Mutations in a minibinder against an Immunity MXAN-0049 domain protein

A phenylalanine on a loop, beside a cluster of hydrophobic strands, marked the binding site on the target, an Immunity MXAN-0049 protein domain-containing protein from Methylocystaceae. All structures and binding outcomes here were computed, not measured.

Target sequence: MGIDYQGRVRCFQLANGESLQNDGNGLVAMPAWPDGYGQLPRHPWRFPDYLETPRLLFDKKRGRPARDLEAQDGFWYVSRAMKELLERVEPDACEFRKCDTVWVSGEPGPEYWLCSVTRLLYGWDVIDFEASRGLTQQATPNGLPRYDSVFVTDVRFTAELANFPHLFRVIGLGGHVFCDQFMKDACRAADLKGIVFGKMAD

Starting 75-residue binder: SGLYLMFANFVQALSDELIIEVEEVDDDSATIRVYRKKGDKEEDILEKFVKEGERKEIEARDEKTGELFRDALEI

Co-folded model of the target and the binder:
Amino acid sequence: MGIDYQGRVRCFQLANGESLQNDGNGLVAMPAWPDGYGQLPRHPWRFPDYLETPRLLFDKKRGRPARDLEAQDGFWYVSRAMKELLERVEPDACEFRKCDTVWVSGEPGPEYWLCSVTRLLYGWDVIDFEASRGLTQQATPNGLPRYDSVFVTDVRFTAELANFPHLFRVIGLGGHVFCDQFMKDACRAADLKGIVFGKMAD
Amino acid sequence: SGLYLMFANFVQALSDELIIEVEEVDDDSATIRVYRKKGDKEEDILEKFVKEGERKEIEARDEKTGELFRDALEI
């Protein structure tokens, strides 16, 4: 979910979203996302082949300076430092698309990339349903479960932590991104800003 | 636990009227705001500051539908 309210949002916006795909679909990698009743996506969270480079327009009057991680519709915008950290800590967990960045004055803007976390685990393989307080599940017409939780951080996972990737999404738990302590420590050691780490339940 | 929900600052509609906002303050802290949007006006419902080692829970009711929204964050 992006921040786009006046004065509280970051100082840039996607300027050419309507031109990125035919029919004005914007950033979204359609088709085949689970619609609650459909199949698993063929390429969940992967970027489509955009018709042109995503363009970010920066304006100091629009909002606060951009940080190392910014949200956009289930995707991220990441600085060079954040991108390099992600590639170092968890190679192949993300797709990136470099953006064209420009200030409203016409000067070149700071470097940013669109980023999607594409490393996937499947909720029916990794969720300890009985240990997850407040977790319910609904069967979809194709038999794949969708999980609903009161507090997503109360979800408990069954697999041993040492075998988890450092960064991943869980099919069935919406678009949430999860990471381990190694990733968190790396981000903090690199002094990256704009990231919130919500601790998962014990 | 050894796992974290990892996310950027955000603003999200919980319902037609309820908005939640989470924003990092520094490495070890964030704020959670919930407010009602009534036309062009915003009415603050709650604001909580979350520091490392603290767990904060939020709860807000949509006055139109009666639906209860709950969430929690620990840093």

The binder's first strand, Leu3 to Phe7, made backbone hydrogen bonds with the target segments around Cys179 and Gly198. Binder Ala72 rested against that phenylalanine, Phe151, and acidic binder residues paired with the target's Arg8, Arg67, Arg188 and Lys193. Each variant was made from the running best binder.

Variant 1. N9S replaced a loop asparagine that only grazed target Arg64, Arg67, Ala71, Gly194 and Val196. I called it a big winner for predicted binding, and it became the running best. Ser9 also made only glancing contact, but binder Glu24 gained a salt bridge and a backbone hydrogen bond to target Arg67. The smaller side chain may have given that arginine room.

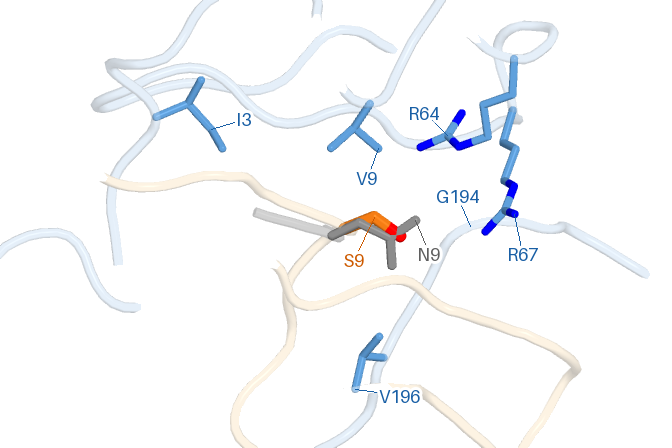
N9S, with the old side chain gray, the new one orange, and target residues including Arg64, Arg67 and Gly194 blue. Throughout, dashed lines are the polar contacts of just the one model drawn; the text goes by what most predictions agree on, which may be fewer bonds.

Variant 2. E24H changed the third-strand glutamate that bonded to target Arg67 and the Gly194 backbone. Versus the running best, it was predicted to bind worse. His24 kept the Gly194 bond and lay against target Lys193 and Ile195, but let go of Arg67, which may have contributed.

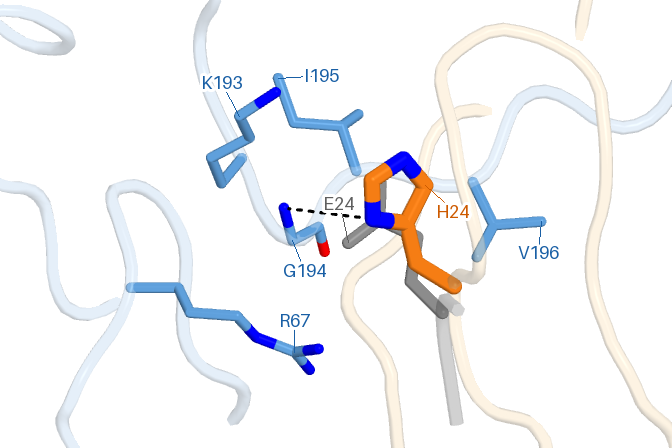
E24H beside target Arg67, Lys193, Gly194 and Ile195.

Variant 3. E24Q swapped the same glutamate, the partner of target Arg67, for its amide. The modelled variant looked like a far worse binder than the running best. Gln24 hydrogen-bonded to the target backbone at Gly194 and Ile195 and left Arg67. Binder Glu23, Asp27 and Asp28 also lost salt bridges, so the cost possibly came from disturbing the whole acidic stretch.

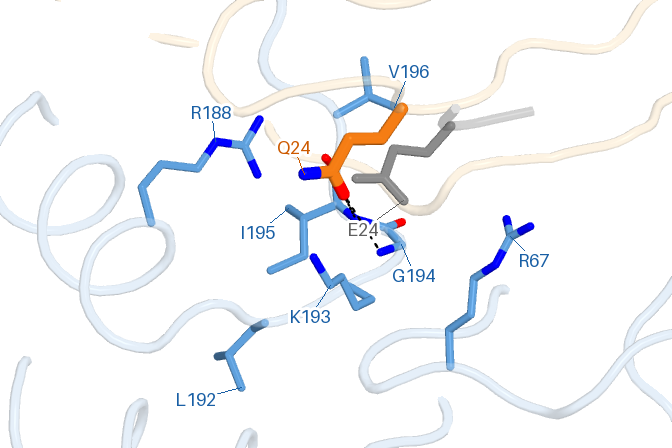
E24Q among target Arg67, Arg188, Gly194 and Ile195.

Variant 4. S1T/E24D altered the terminal serine, which hydrogen-bonded to target Met200 and Asp202, and shortened the glutamate facing Arg67. The bottom line was much poorer predicted binding. Thr1 traded those bonds for contact with target Gln181, while Asp24 still paired with Arg67 but lacked the backbone bond to it. The mutations' effects could not be separated.

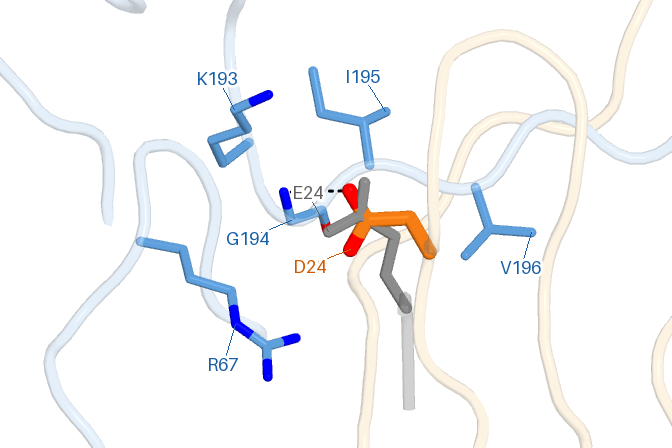
E24D with target Arg67, Lys193 and Gly194.

Variant 5. I75W enlarged the binder's C-terminal residue, which brushed target Val196, Phe197 and Lys199. In silico, it was expected to lower affinity sharply. Trp75 settled against Val196, while binder Glu24 lost its hold on target Arg67. The bulky ring may have unsettled the surrounding interface.

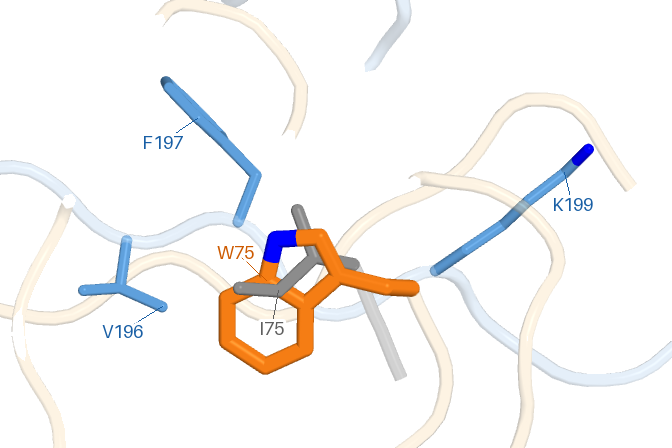
I75W near target Val196, Phe197 and Lys199.

Variant 6. V11R/I75L replaced a second-strand valine touching target Tyr5 and Val9, along with the lightly engaged Ile75. I judged the pair a winner for computed binding, and both were carried forward. Arg11 lay against target Ile3, despite the like charge of Arg8 nearby. Leu75 stayed peripheral, and binder Leu73 gained contact with target Val196. Packing may have improved, but neither mutation could be credited alone.

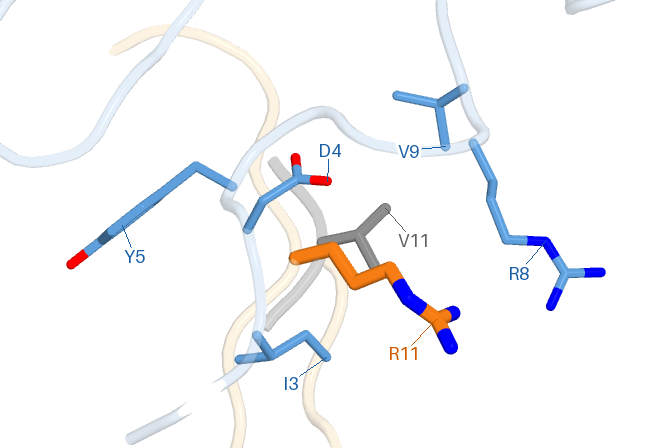
V11R facing target Ile3, Tyr5, Arg8 and Val9.

Variant 7. Q12K changed a glutamine that leaned on target Tyr5. Against the running best, it was predicted to bind better, and it took over that role. Lys12 had no lasting target contact, but binder Leu5 and Phe7 now met target Phe151, and binder Phe10 met Val150, while some other contacts with that loop lapsed. Any benefit was probably indirect.

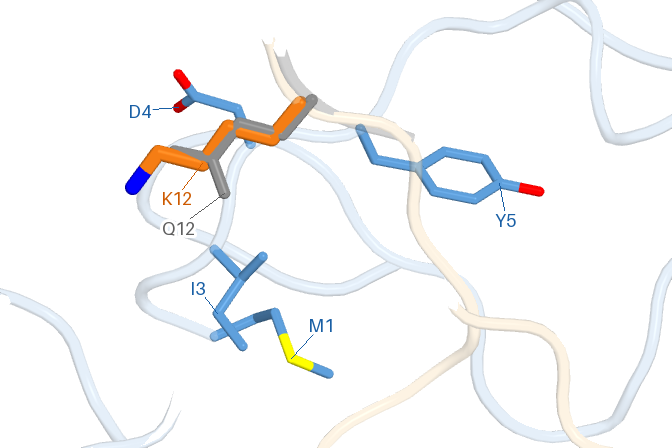
Q12K with target Met1, Ile3, Asp4 and Tyr5.

Variant 8. D71W removed a seventh-strand aspartate that hydrogen-bonded to the target backbone at Val150 and Phe151. In the prediction, this looked like a much weaker binder than the running best. Trp71 touched Phe151 and bonded to target Thr153, but binder Leu5 and Phe7 came off Phe151. An indole cannot accept hydrogen bonds as a carboxylate does, which likely mattered for holding this loop.

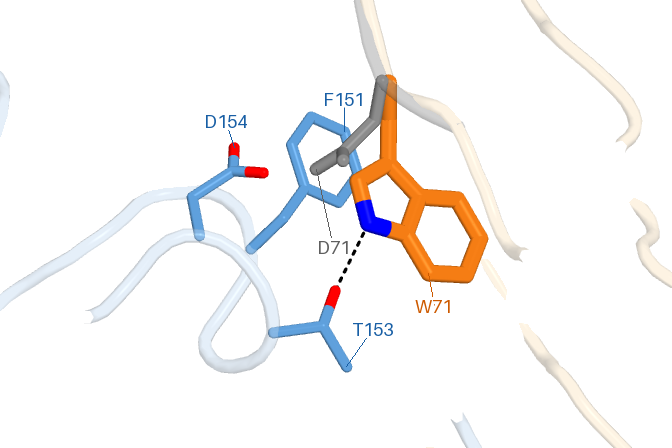
D71W near target Phe151, Thr153 and Asp154, with the old binder laid onto the new pose.

Variant 9. R11Y replaced the arginine lying against target Val9 and close to Arg8. The upshot was far poorer computed binding. Tyr11 kept the Val9 contact and removed the like-charge pairing, yet binder Leu5, Phe7 and Phe10 lost contacts with target Phe151 or Val150. Those indirect losses may have outweighed any electrostatic relief.

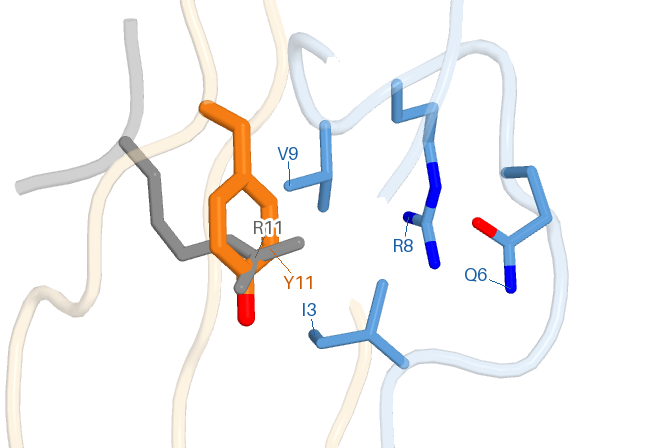
R11Y beside target Ile3, Gln6, Arg8 and Val9.

Variant 10. E24Q came up again, now in a binder whose Glu24 bonded to target Arg67 and touched Gly194 and Val196. In silico, predicted affinity hardly moved, and the running best stood. Gln24 exchanged Arg67 for bonds to the Gly194 and Ile195 backbone. Unlike in variant 3, no neighbouring salt bridges were lost, which perhaps explained the tolerance.

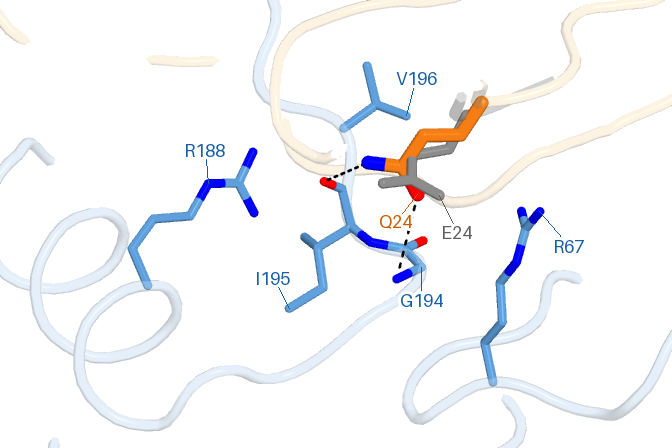
E24Q with target Arg67, Gly194, Ile195 and Val196.

Variant 11. K12Q/E67I changed two binder residues that lacked stable target contacts. I called it neutral for predicted binding, and it was not kept. Gln12 touched target Met1, while Ile67 found no partner. The contacts did not explain why undoing Q12K cost nothing in this pairing.

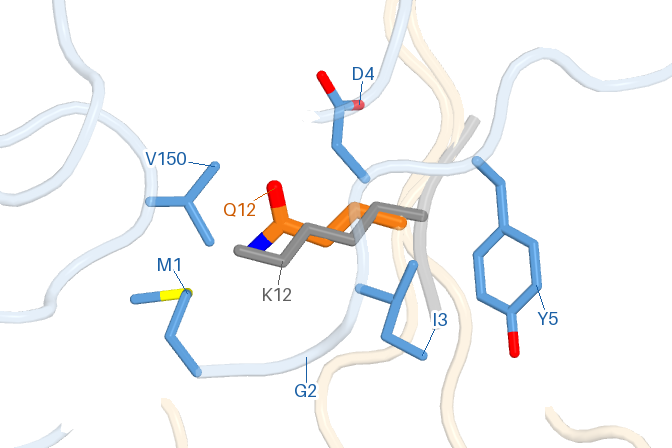
K12Q near target Met1, Ile3 and Tyr5.

Variant 12. L5Q/R55L replaced a leucine nestled among target Phe151, Thr153, His176 and Phe178, and an arginine paired with target Asp154. Relative to the running best, it was modelled to bind far worse. Gln5 hydrogen-bonded to His176, Leu55 touched target Gly198, and the binder shifted, costing Leu3 much of its packing. Either a polar group in an aromatic patch or the missing salt bridge could have been responsible.

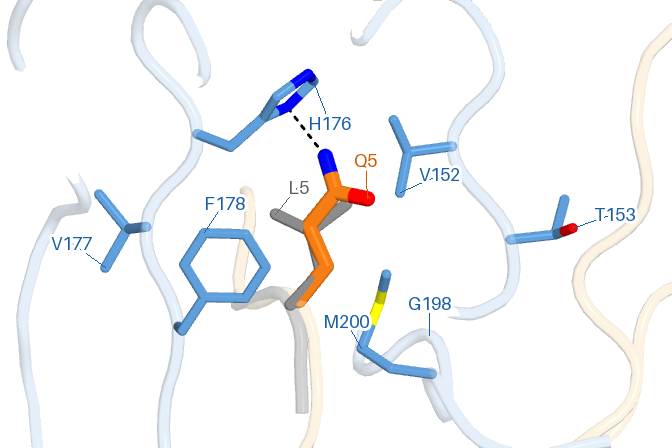
L5Q among target Thr153, His176, Phe178 and Met200.

Variant 13. L73Q put an amide in place of a leucine resting on target Phe151. The computed variant looked like a far poorer binder than the running best. Gln73 held no consistent contact, and binder Leu5 and Phe7 also parted from Phe151. This suggested that the hydrophobic residues around that ring supported one another.

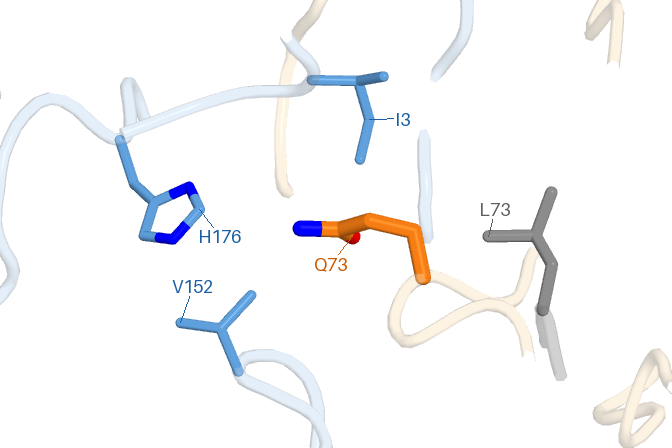
L73Q with target Ile3, Val152 and His176, the old binder overlaid on the new pose.

Variant 14. A72L enlarged an alanine whose backbone hydrogen-bonded to target Thr153. The bottom line was a steep fall in predicted binding. Leu72 reached target Phe151, but the Thr153 bond disappeared, as did binder Glu24's backbone bond to target Arg67. Extra bulk probably kept the binder's backbone from approaching the loop.

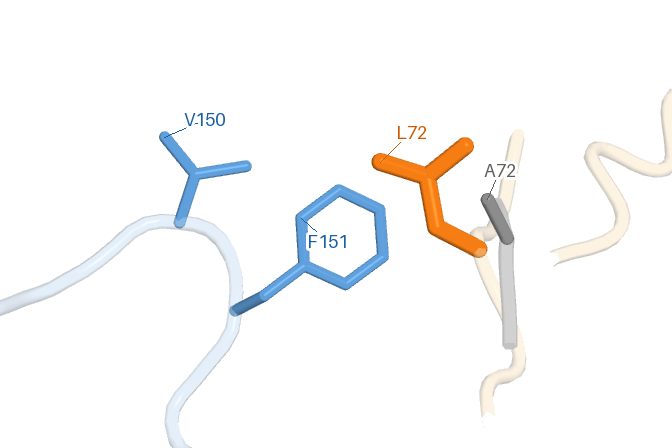
A72L beside target Val150 and Phe151, with the old binder placed onto the new pose.

Variant 15. Y4P/L75K changed a tyrosine that paired backbones with target Cys179, bonded to Gln181 and lay across Lys184 and Phe197, plus the loosely touching terminal leucine. In silico, affinity was expected to drop greatly. The binder could not be placed reliably, so no new contacts could be read. Proline lacks a backbone NH and plausibly broke the strand pairing, though its effect was not isolated.

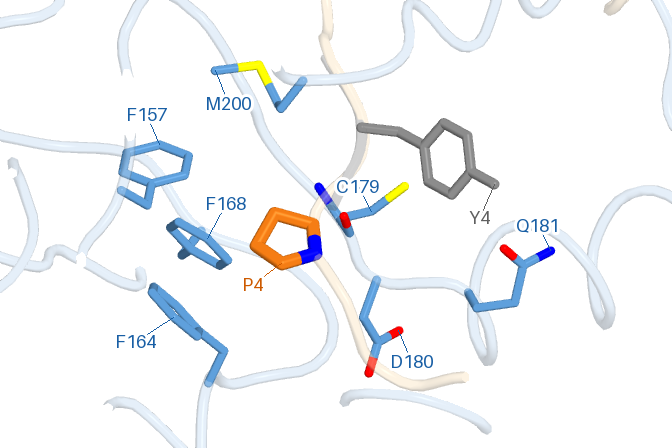
Y4P near target Cys179, Asp180 and Gln181, with the variant laid onto the earlier design's pose.

Variant 16. L3K/E23D replaced a leucine seated against target Phe157, Phe164, Phe168, Asp180 and Met200, and a glutamate bridging target Arg64 and Arg67. I rated it neutral for modelled binding, and the running best stayed. Lys3 kept those contacts except Phe168, presumably through its long hydrocarbon stem. Asp23 held only Arg64. Binder Glu24 also lost Arg67, though a new backbone bond from binder Val25 may have compensated.

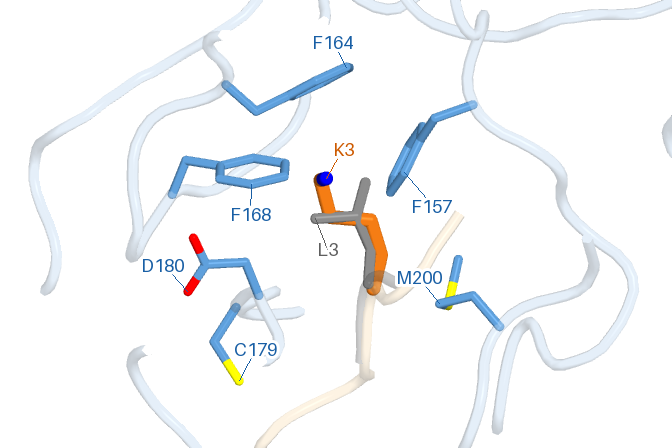
L3K among target Phe157, Phe164, Phe168 and Asp180.

Variant 17. S9V/A72Y changed the serine hydrogen-bonded to target Arg67 and the alanine bonded to target Thr153. Versus the running best, it was predicted to bind worse. Val9 touched target Ala71, Tyr72 merely skimmed the Phe151 loop, and both hydrogen bonds vanished. This fitted a preference for small residues at both positions, without showing which mattered more.

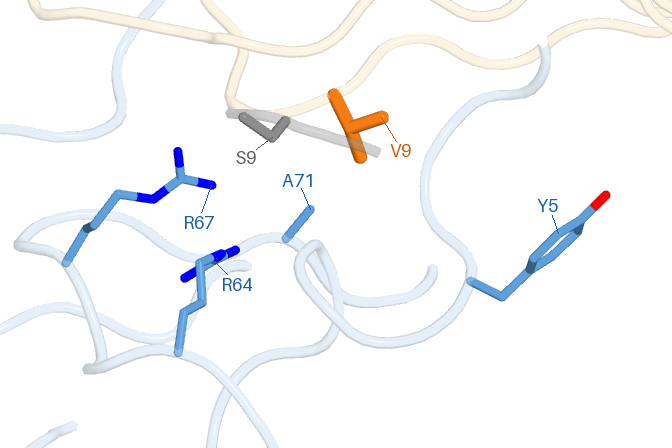
S9V with target Tyr5, Arg64, Arg67 and Ala71.

The best design overall was variant 7, which carried N9S/V11R/Q12K/I75L and was predicted to bind far better than the start, with a confidently modelled interface.

Final sequence: SGLYLMFASFRKALSDELIIEVEEVDDDSATIRVYRKKGDKEEDILEKFVKEGERKEIEARDEKTGELFRDALEL

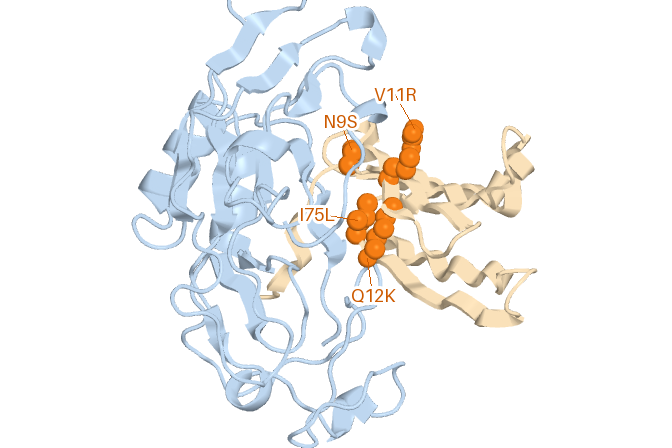
The whole final complex, with the target pale blue, the binder pale orange and the side chains that differ from the start as orange spheres.

The predictions favored a binder whose strand from Leu3 to Phe7 paired with the target backbone and presented hydrophobic or aromatic side chains, although lysine was tolerated at position 3 alongside E23D. They favored surrounding target Phe151 with the binder's nonpolar Leu5, Phe7, Phe10 and Leu73, with Asp71 bonding to the loop's backbone and a small Ala72 next to it. Near the target's basic Arg64, Arg67 and Lys193, they preferred a small Ser9 and an acidic stretch, where Glu24 was the safest choice though not always essential. At the margins, the binder did best with Arg11, Lys12 and Leu75.

The predictions disfavored bulky replacements at binder positions 71, 72 and 75, tyrosine at 11, histidine at 24 and glutamine at 73. On the weaker evidence of paired mutations, they also argued against proline at 4 and a polar residue at 5.